Q: The site on this target, a toxin from Pseudomonadota, mixes nonpolar side chains with several acidic ones and an arginine, spread over helix, strand and loop. How does a binder cover the greasy parts without leaving charges stripped of water and lacking a partner? The starting point is a nanobody of 125 residues.

Target: MPASKRLRISGPARTDLAAIGKYTEREWGADQKRKYLDCIRQCLKSLAQNPALGMHRDDIDQGLKSHPVERHMIFYRESVNEIVIVRILHQSMDVEVNGARS

Starting binder: QVQLVESGGGSVQAGGSLRLSCAASGTTSRIKSLGWFRQAPGKEREGVAALLTRFGTEYYADSVKGRFTVSLDNAKNTVYLQMNSLKPEDTALYYCAALERVTLRLFDPSAYKYWGQGTQVTVSA

Structure prediction before any mutation:
């Protein structure tokens, strides 16, 4: 197996993760927060091992990929040596696409 | 469908505080992304703070973290930017912006559809 790519989490994605944790803890407590964040972290590691798992989302932004985890969607980019986690957003959020101009 | 009007700008000495307001009208219940931008003379417009309305998540540019706070008052349809510990480098025309969808490009002016006219903030040494 090729070596996993380096996993980098952007500033906005770190903010997204903190917000997910805060909301989950408020609604369901510390144990559920830990389990949910662990689930997300494992998914991020899987994407670093196999970045091709995601769907291409050039409709949102050139080179962007997405992959679901539980009730959230991970948005990321792949480069030669790393993947960059751009955002982690709740699946109910209606993300702007280039072809959906109002 | 959405109109934005900024207010609260003015002149203040370094170390001072100002609170900007952005009153929204029209189909405001559809707004999902909110941003505060600024433009100094001779510079490009830059994002300073953003807010996603679904969960109230706040995002800040590194240059203003810890000094600025963005907030939303749904009852008044008003977005605020509280600016503390102001520096001369914060001098700029400040704009609020809105979008009816979530943007991944929080600090990119081209991602936002609705804009206010701007309010001037001047910080003297």
């Amino acid at each position: 197996m090729p070596a996993s790519k380096r996993l980098r989490i952007s500033g906005p994605a770190r903010t997204d993760l903190a917000a997910i944790g805060k909301y989950t803890e408020r609604e369901w407590g510390a144990d559920q927060k830990r389990k949910y964040l662990d689930c997300i972290r494992q998914c991020l590691k899987s994407l670093a091992q196999n970045p091709a798992l995601g769907m291409h989302r050039d409709d949102i932004d050139q080179g962007l990929k997405s992959h679901p985890v539980e009730r959230h969607m991970i948005f990321y980019r792949e480069s030669v040596n790393e993947i960059v986690i751009v955002r982690i957003l709740h699946q109910s959020m209606d993300v702007e696409v280039n072809g959906a101009r109002s | 469908q959405v109109q934005l009007v900024e207010s609260g700008g003015g002149s203040v000495q370094a170390g001072g505080s100002l609170r900007l307001s952005c009153a929204a009208s029209g189909t405001t219940s559809r707004i999902k992304s909110l941003g505060w931008f600024r433009q100094a003379p001779g510079k490009e417009r830059e994002g300073v703070a953003a807010l996603l309305t679904r969960f109230g998540t706040e995002y800040y540019a590194d240059s203003v973290k810890g000094r600025f706070t963005v907030s939303l008052d749904n009852a008044k349809n008003t977005v605020y930017l509280q600016m503390n510990s102001l520096k001369p480098e914060d001098t700029a025309l400040y704009y609020c912006a809105a979008l009816e969808r979530v943007t991944l490009r929080l600090f990119d002016p081209s991602a936002y559809k609705y804009w206010g006219q701007g309010t001037q903030v001047t910080v003297s040494a």

A: That can be explored swap by swap. All the structures and binding outcomes here are computed, and none is measured. Numbering runs sequentially along each chain and follows no antibody scheme. In the starting model, the binder reaches the target through two loops, CDR2 and CDR3.

Q: What's the likely effect of L104A, in CDR3?

A: Likely a loss in binding, so leucine stays. The binder's L104 rests against target I60, F75, R87 and V95, whereas alanine only grazes that patch. Elsewhere, binder R105 gains a hydrogen bond to the backbone of target I60, but binder D108 comes near the like charge of target D61, and binder F55 and V102 lose some packing. A lone methyl group is probably too small here.

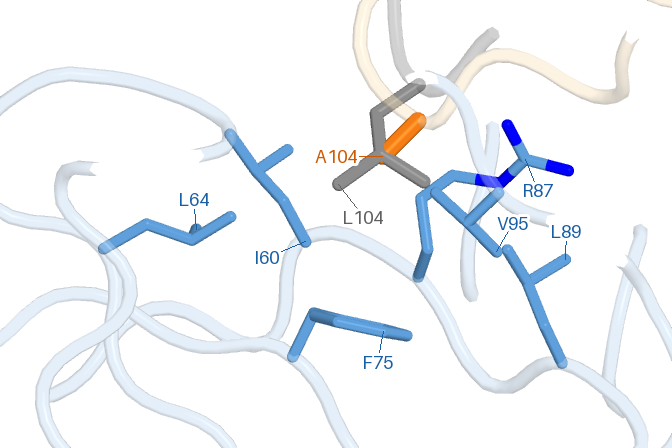
L104A among target I60, F75, R87 and V95, with the old side chain gray, the new one orange and target residues blue. Throughout, dashed lines are the polar contacts of just the one model drawn; the description keeps to bonds found in a majority of the models.

Q: Does the binder bind the target better with Y59F, in CDR2?

A: No, it is predicted to bind far worse. The binder's Y59 lies against target P12, T15 and R87 and hydrogen-bonds to D16 and R87. Phenylalanine keeps the ring without the hydroxyl, and this candidate has no reliable bound structure. That suggests the hydroxyl's bonds help anchor the binder.

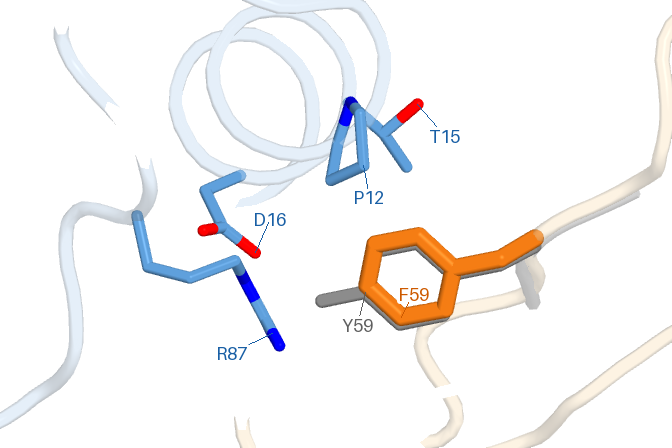
Y59F beside target P12, T15, D16 and R87.

Q: Does Y59H bring about stronger binding than the best design so far?

A: No, predicted binding weakens sharply, and the binder cannot be placed with confidence. Histidine is aromatic and can hydrogen-bond, but it is shorter than tyrosine and may not reach target D16 and R87.

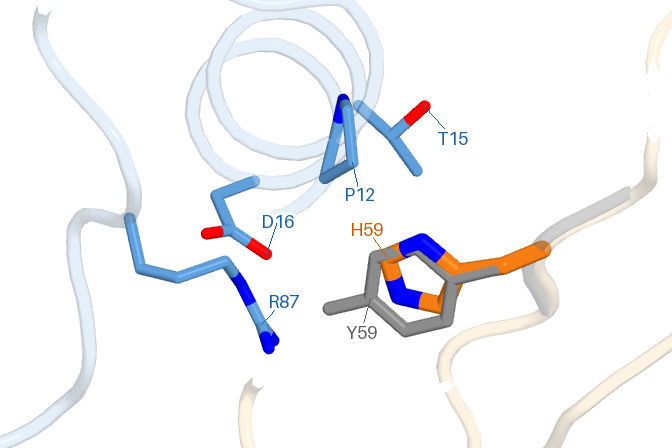
Y59H laid onto the earlier design's pose, with target P12, T15, D16 and R87.

Q: Does Y59T make this a weaker binder?

A: Yes, much weaker in the prediction, with no trustworthy pose. Threonine has a hydroxyl, but holds it close to the backbone and offers no ring to lay against target P12 and T15.

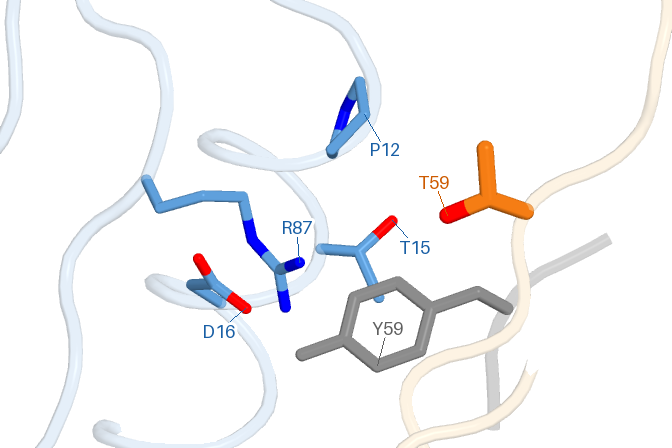
Y59T with target P12, T15, D16 and R87.

Q: What's the likely effect of F55Y, also in CDR2?

A: Likely a loss in binding. The binder's F55 contacts target Y23, H90 and M93, and tyrosine keeps only M93. A salt bridge appears between binder R105 and target E96, but evidently does not compensate. The added hydroxyl may be hard to accommodate where the plain ring sits.

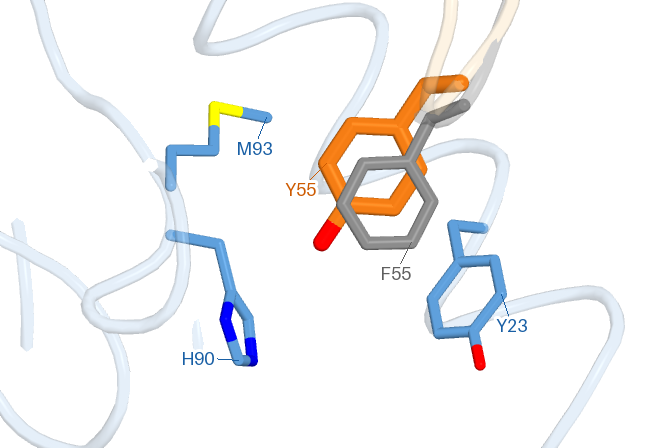
F55Y near target Y23, H90 and M93.

Q: Is binding better with Y59S?

A: No, it is computed to be far worse, and the starting binder is still the best design so far. No dependable complex emerges. Serine is presumably too short to replace either tyrosine's packing or its hydrogen bonds to target D16 and R87.

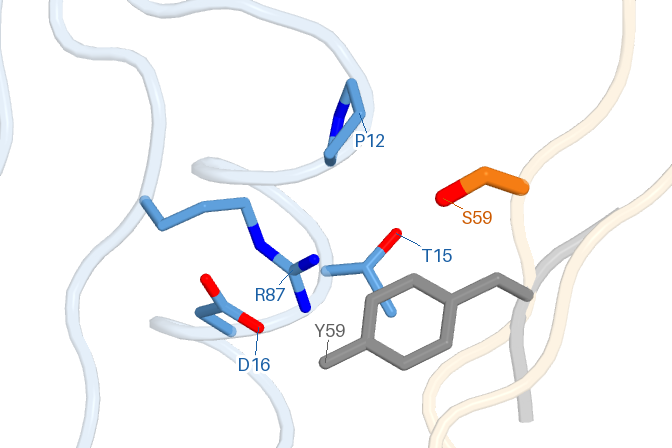
Y59S alongside target P12, T15, D16 and R87.

Q: Does R54E, a charge reversal in CDR2, give stronger binding?

A: Yes, stronger binding is predicted, and the swap is carried forward. The binder's arginine hydrogen-bonds to target S92 and leans on M93, while glutamate only brushes them. Binder F55 also loses contact with target Y23. These losses do not explain the gain, and any benefit from the altered charge is conjecture.

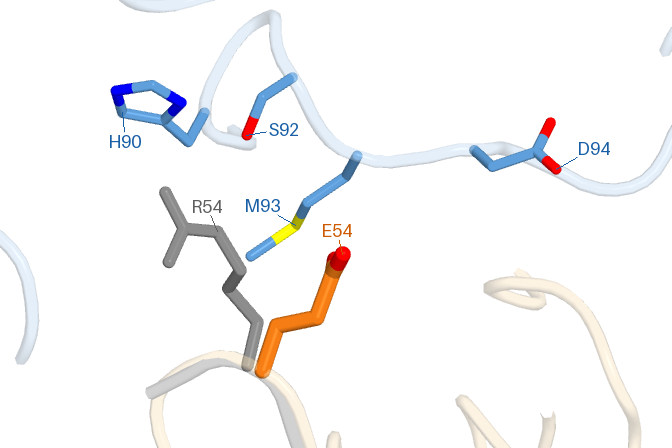
R54E near target H90, S92, M93 and D94.

Q: On that new background, does Y59I make the binder weaker?

A: Yes, far weaker by prediction. Tyrosine here touches target P12, T15, D16 and R87 and retains its hydrogen bonds, while the isoleucine candidate finds no convincing placement. Nonpolar bulk alone seems a poor substitute for a ring tipped with a hydroxyl.

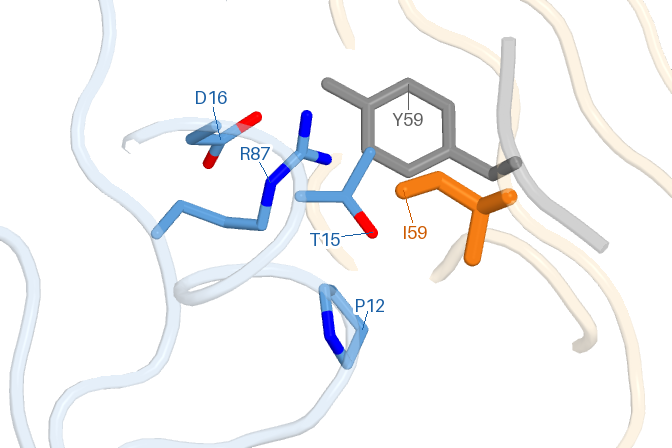
Y59I beside target P12, T15, D16 and R87.

Q: What's the likely effect of V102K, in CDR3?

A: Likely a large loss in binding. The binder's V102 nestles against target M93, D94 and V95, and its backbone hydrogen-bonds to the backbones of D94 and E96. With lysine, the bound arrangement is uncertain. Despite the acidic neighbours, a long charged chain may disrupt this close backbone pairing.

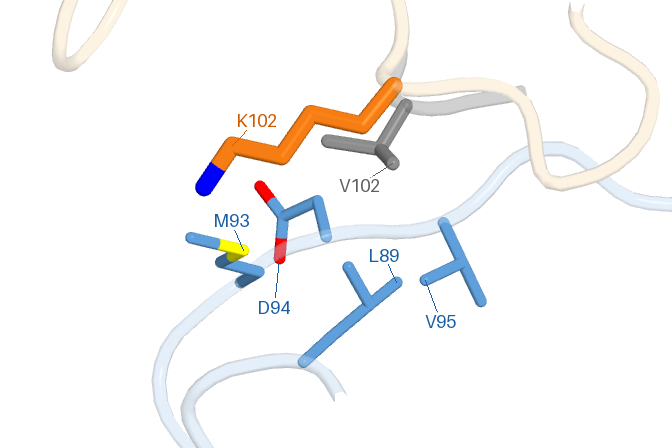
V102K with target L89, M93, D94 and V95.

Q: Does the binder hold the target better with L104T?

A: Yes, better in the model, so it joins R54E in the best design so far. Threonine keeps leucine's contacts with target I60 and R87 but gives up F75 and V95. Binder R105 now meets target D61, and binder F55 loses target H90. Since alanine fares worse than leucine, shrinking alone is not the explanation. A compact side chain branched near the backbone may let the loop sit better.

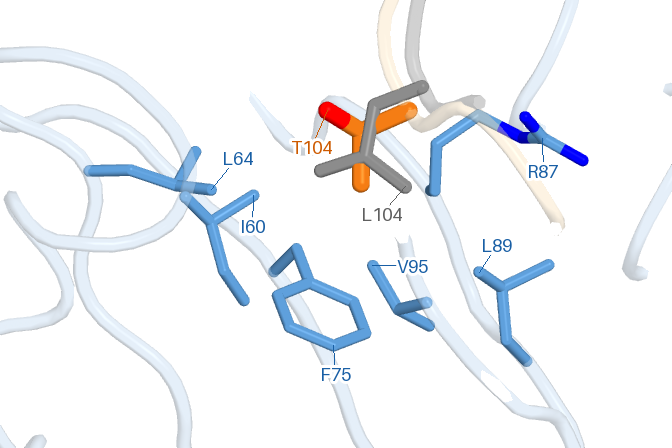
L104T among target I60, F75, R87 and V95.

Q: Does L106W, further along CDR3, strengthen binding?

A: No, modelled binding weakens greatly. The binder's L106 sits against target P12 and R87, both of which also touch binder Y59. The tryptophan candidate yields no reliable pose, perhaps because its large rigid ring crowds that shared space.

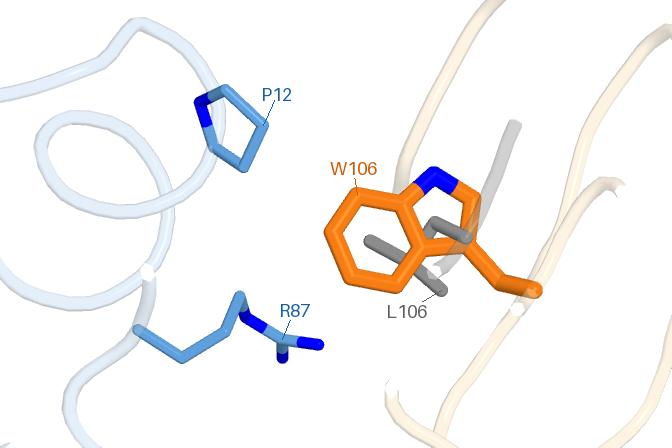
L106W next to target P12 and R87.

Q: Is the binder weaker with V102T?

A: Yes, it is predicted to be weaker. Threonine preserves the backbone hydrogen bonds to target D94 and E96 and the packing against M93 and V95, though it no longer packs against D94. It is nearly valine's shape, so the likely cost is putting a hydroxyl in place of a methyl beside nonpolar side chains.

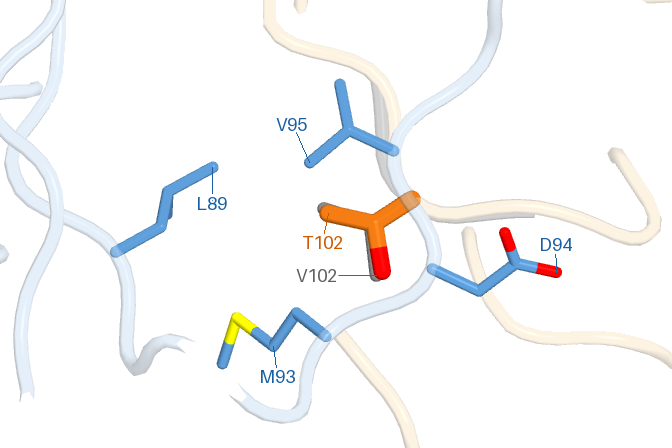
V102T beside target L89, M93, D94 and V95.

Q: What's the likely effect of T104V?

A: Likely a gain in binding, and this candidate becomes the best design so far. Valine keeps threonine's contacts with target I60 and R87 and restores the one with F75. Trading the hydroxyl for a methyl retains the compact branched shape, and plausibly suits the target's isoleucine and phenylalanine better.

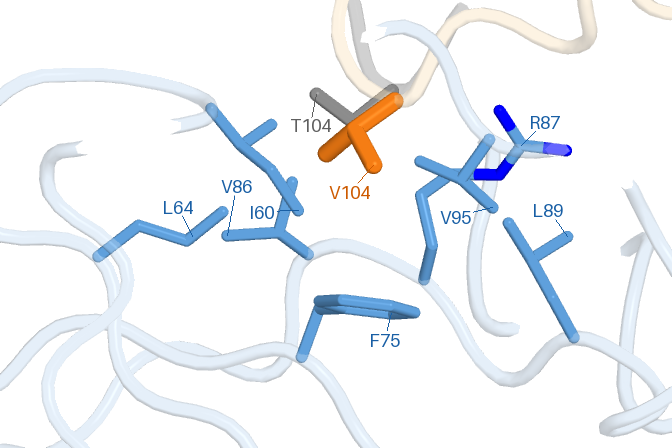
T104V among target I60, L64, F75 and R87.

Q: Does the binder do better with L106V?

A: No, predicted binding is about the same, so leucine stays. Valine still touches target P12 but loses R87. Meanwhile, binder K32 forms a salt bridge with target D94, and the backbone of binder V104 hydrogen-bonds to target R87. These gains may offset the lost packing.

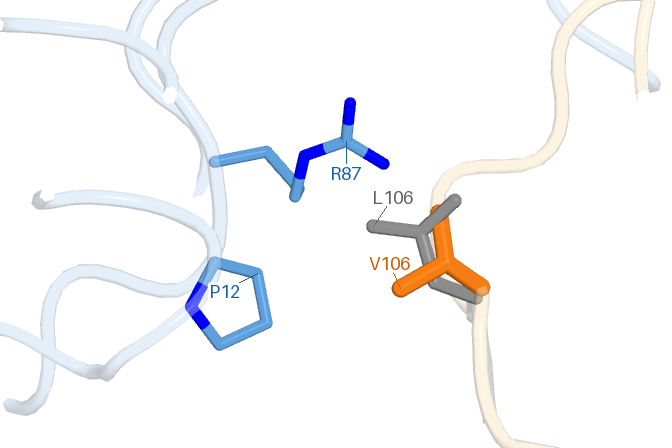
L106V with target P12 and R87.

Q: Does E58T, in CDR2, bring stronger binding than the best design so far?

A: No, computed binding roughly matches it, and the swap is not kept. Glutamate and threonine both merely skim target T15, which suggests this binder position contributes little to the interface.

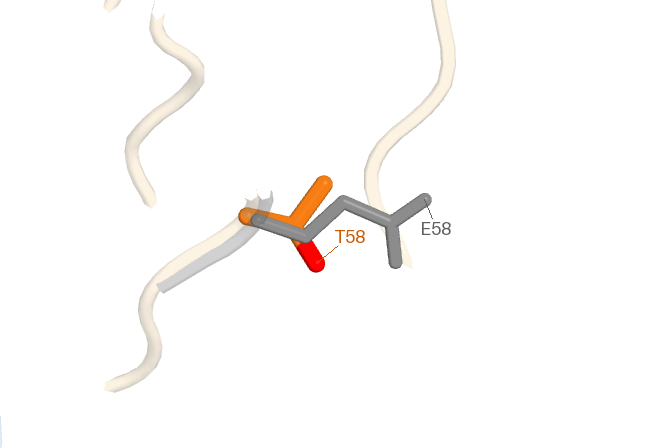
E58T, with no target residue close enough to be drawn.

Q: Does L99G, in CDR3, weaken the binder?

A: Yes, weaker binding is expected. The binder's L99 rests on target E96, while glycine makes no lasting contact. Binder V102 also loses its packing against target V95, although binder R105 gains a hydrogen bond to the backbone of target I60. Glycine may loosen the loop as well as removing a contact.

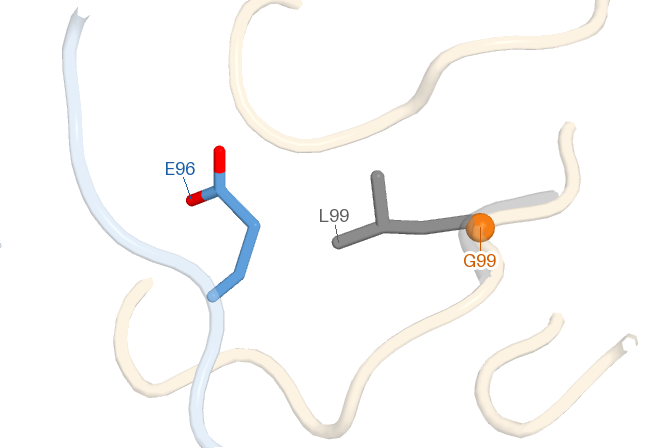
L99G near target E96.

Q: What's the likely effect of L106Y?

A: Likely a steep loss in binding. Leucine fits against target P12 and R87, but with tyrosine the complex cannot be modelled confidently. Given that tryptophan behaves similarly and valine is tolerated, there seems to be too little room for a large aromatic ring.

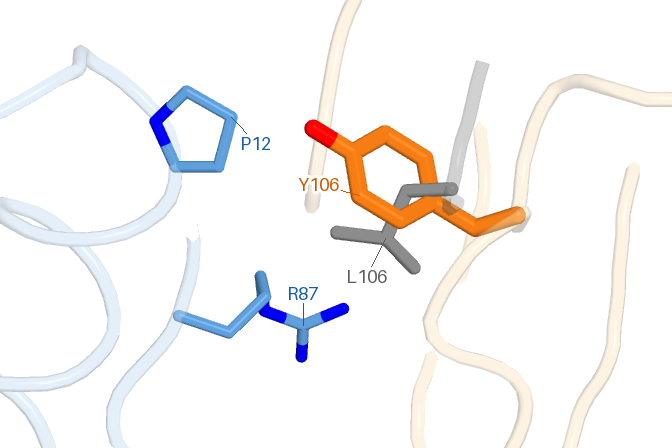
L106Y beside target P12 and R87.

Q: Is the target bound better with R101K, in CDR3?

A: No, about the same in the prediction, so arginine is retained. The binder's R101 lies along target D94, V95 and E96 and forms salt bridges with both acids. Lysine still touches both, but bridges only to D94 and loses V95. Keeping a positive charge there may be enough.

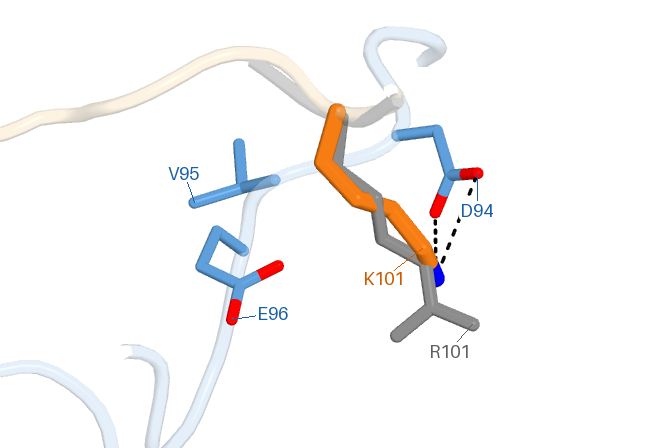
R101K with target D94, V95 and E96.

Q: Does V104H bring about stronger binding?

A: No, predicted binding falls a long way, and valine stays. Valine fits against target I60, F75 and R87, whereas the histidine candidate has no credible pose. A broader, polar ring probably suits this largely nonpolar patch poorly.

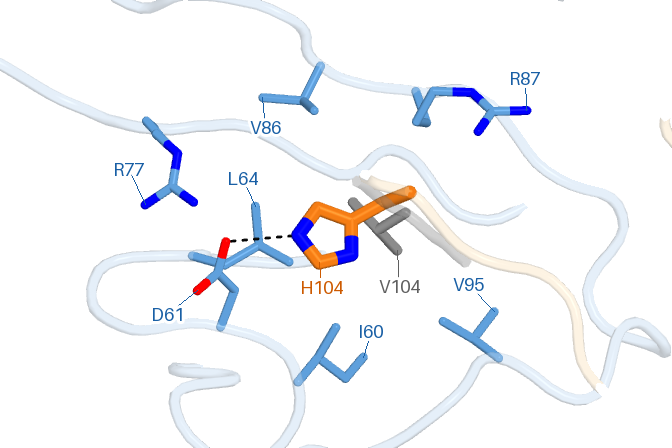
V104H among target I60, D61, L64, R87 and V95.

Q: Which design comes out best overall?

A: The one carrying R54E/L104V, with position 104 reached by way of threonine. It is predicted to bind far better than the starting nanobody, and its interface is modelled with confidence.

Final binder: QVQLVESGGGSVQAGGSLRLSCAASGTTSRIKSLGWFRQAPGKEREGVAALLTEFGTEYYADSVKGRFTVSLDNAKNTVYLQMNSLKPEDTALYYCAALERVTVRLFDPSAYKYWGQGTQVTVSA

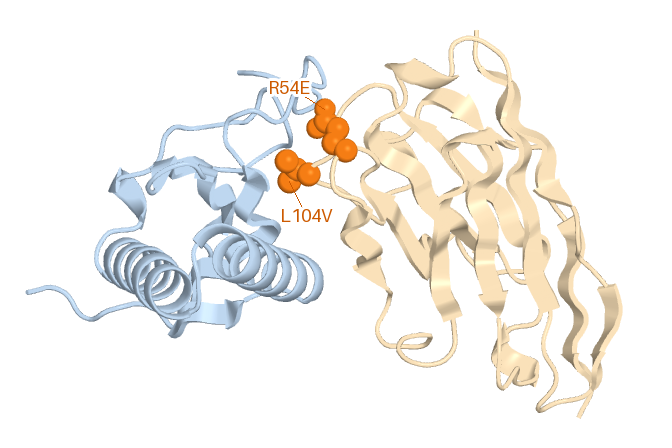
The whole final complex, with the target pale blue, the binder pale orange and the side chains changed by R54E/L104V as orange spheres.

Q: So what does this target want from a binder?

A: In CDR2, the predictions favor tyrosine at binder position 59, with its ring against target P12 and T15 and its hydroxyl bonded to D16 and R87. Every replacement tried there is heavily penalized. They prefer phenylalanine to tyrosine at 55, beside target M93, and glutamate to arginine at 54, for reasons the contacts leave open.

In CDR3, they favor valine at binder position 102, where the backbone pairs with target D94 and E96, and valine at 104, against target I60, F75 and R87. Between them, the backbone of binder T103 also bonds to target R87. Leucine suits binder position 99, either arginine or lysine serves at 101 facing the target's acidic loop, and leucine or valine fits at 106.

The predictions argue against glycine at binder position 99, polar or charged side chains at 102, alanine or histidine at 104, and large aromatic rings at 106. Overall, they favor compact nonpolar side chains on the target's greasy patches, with hydrogen bonds and salt bridges for the charges beside them.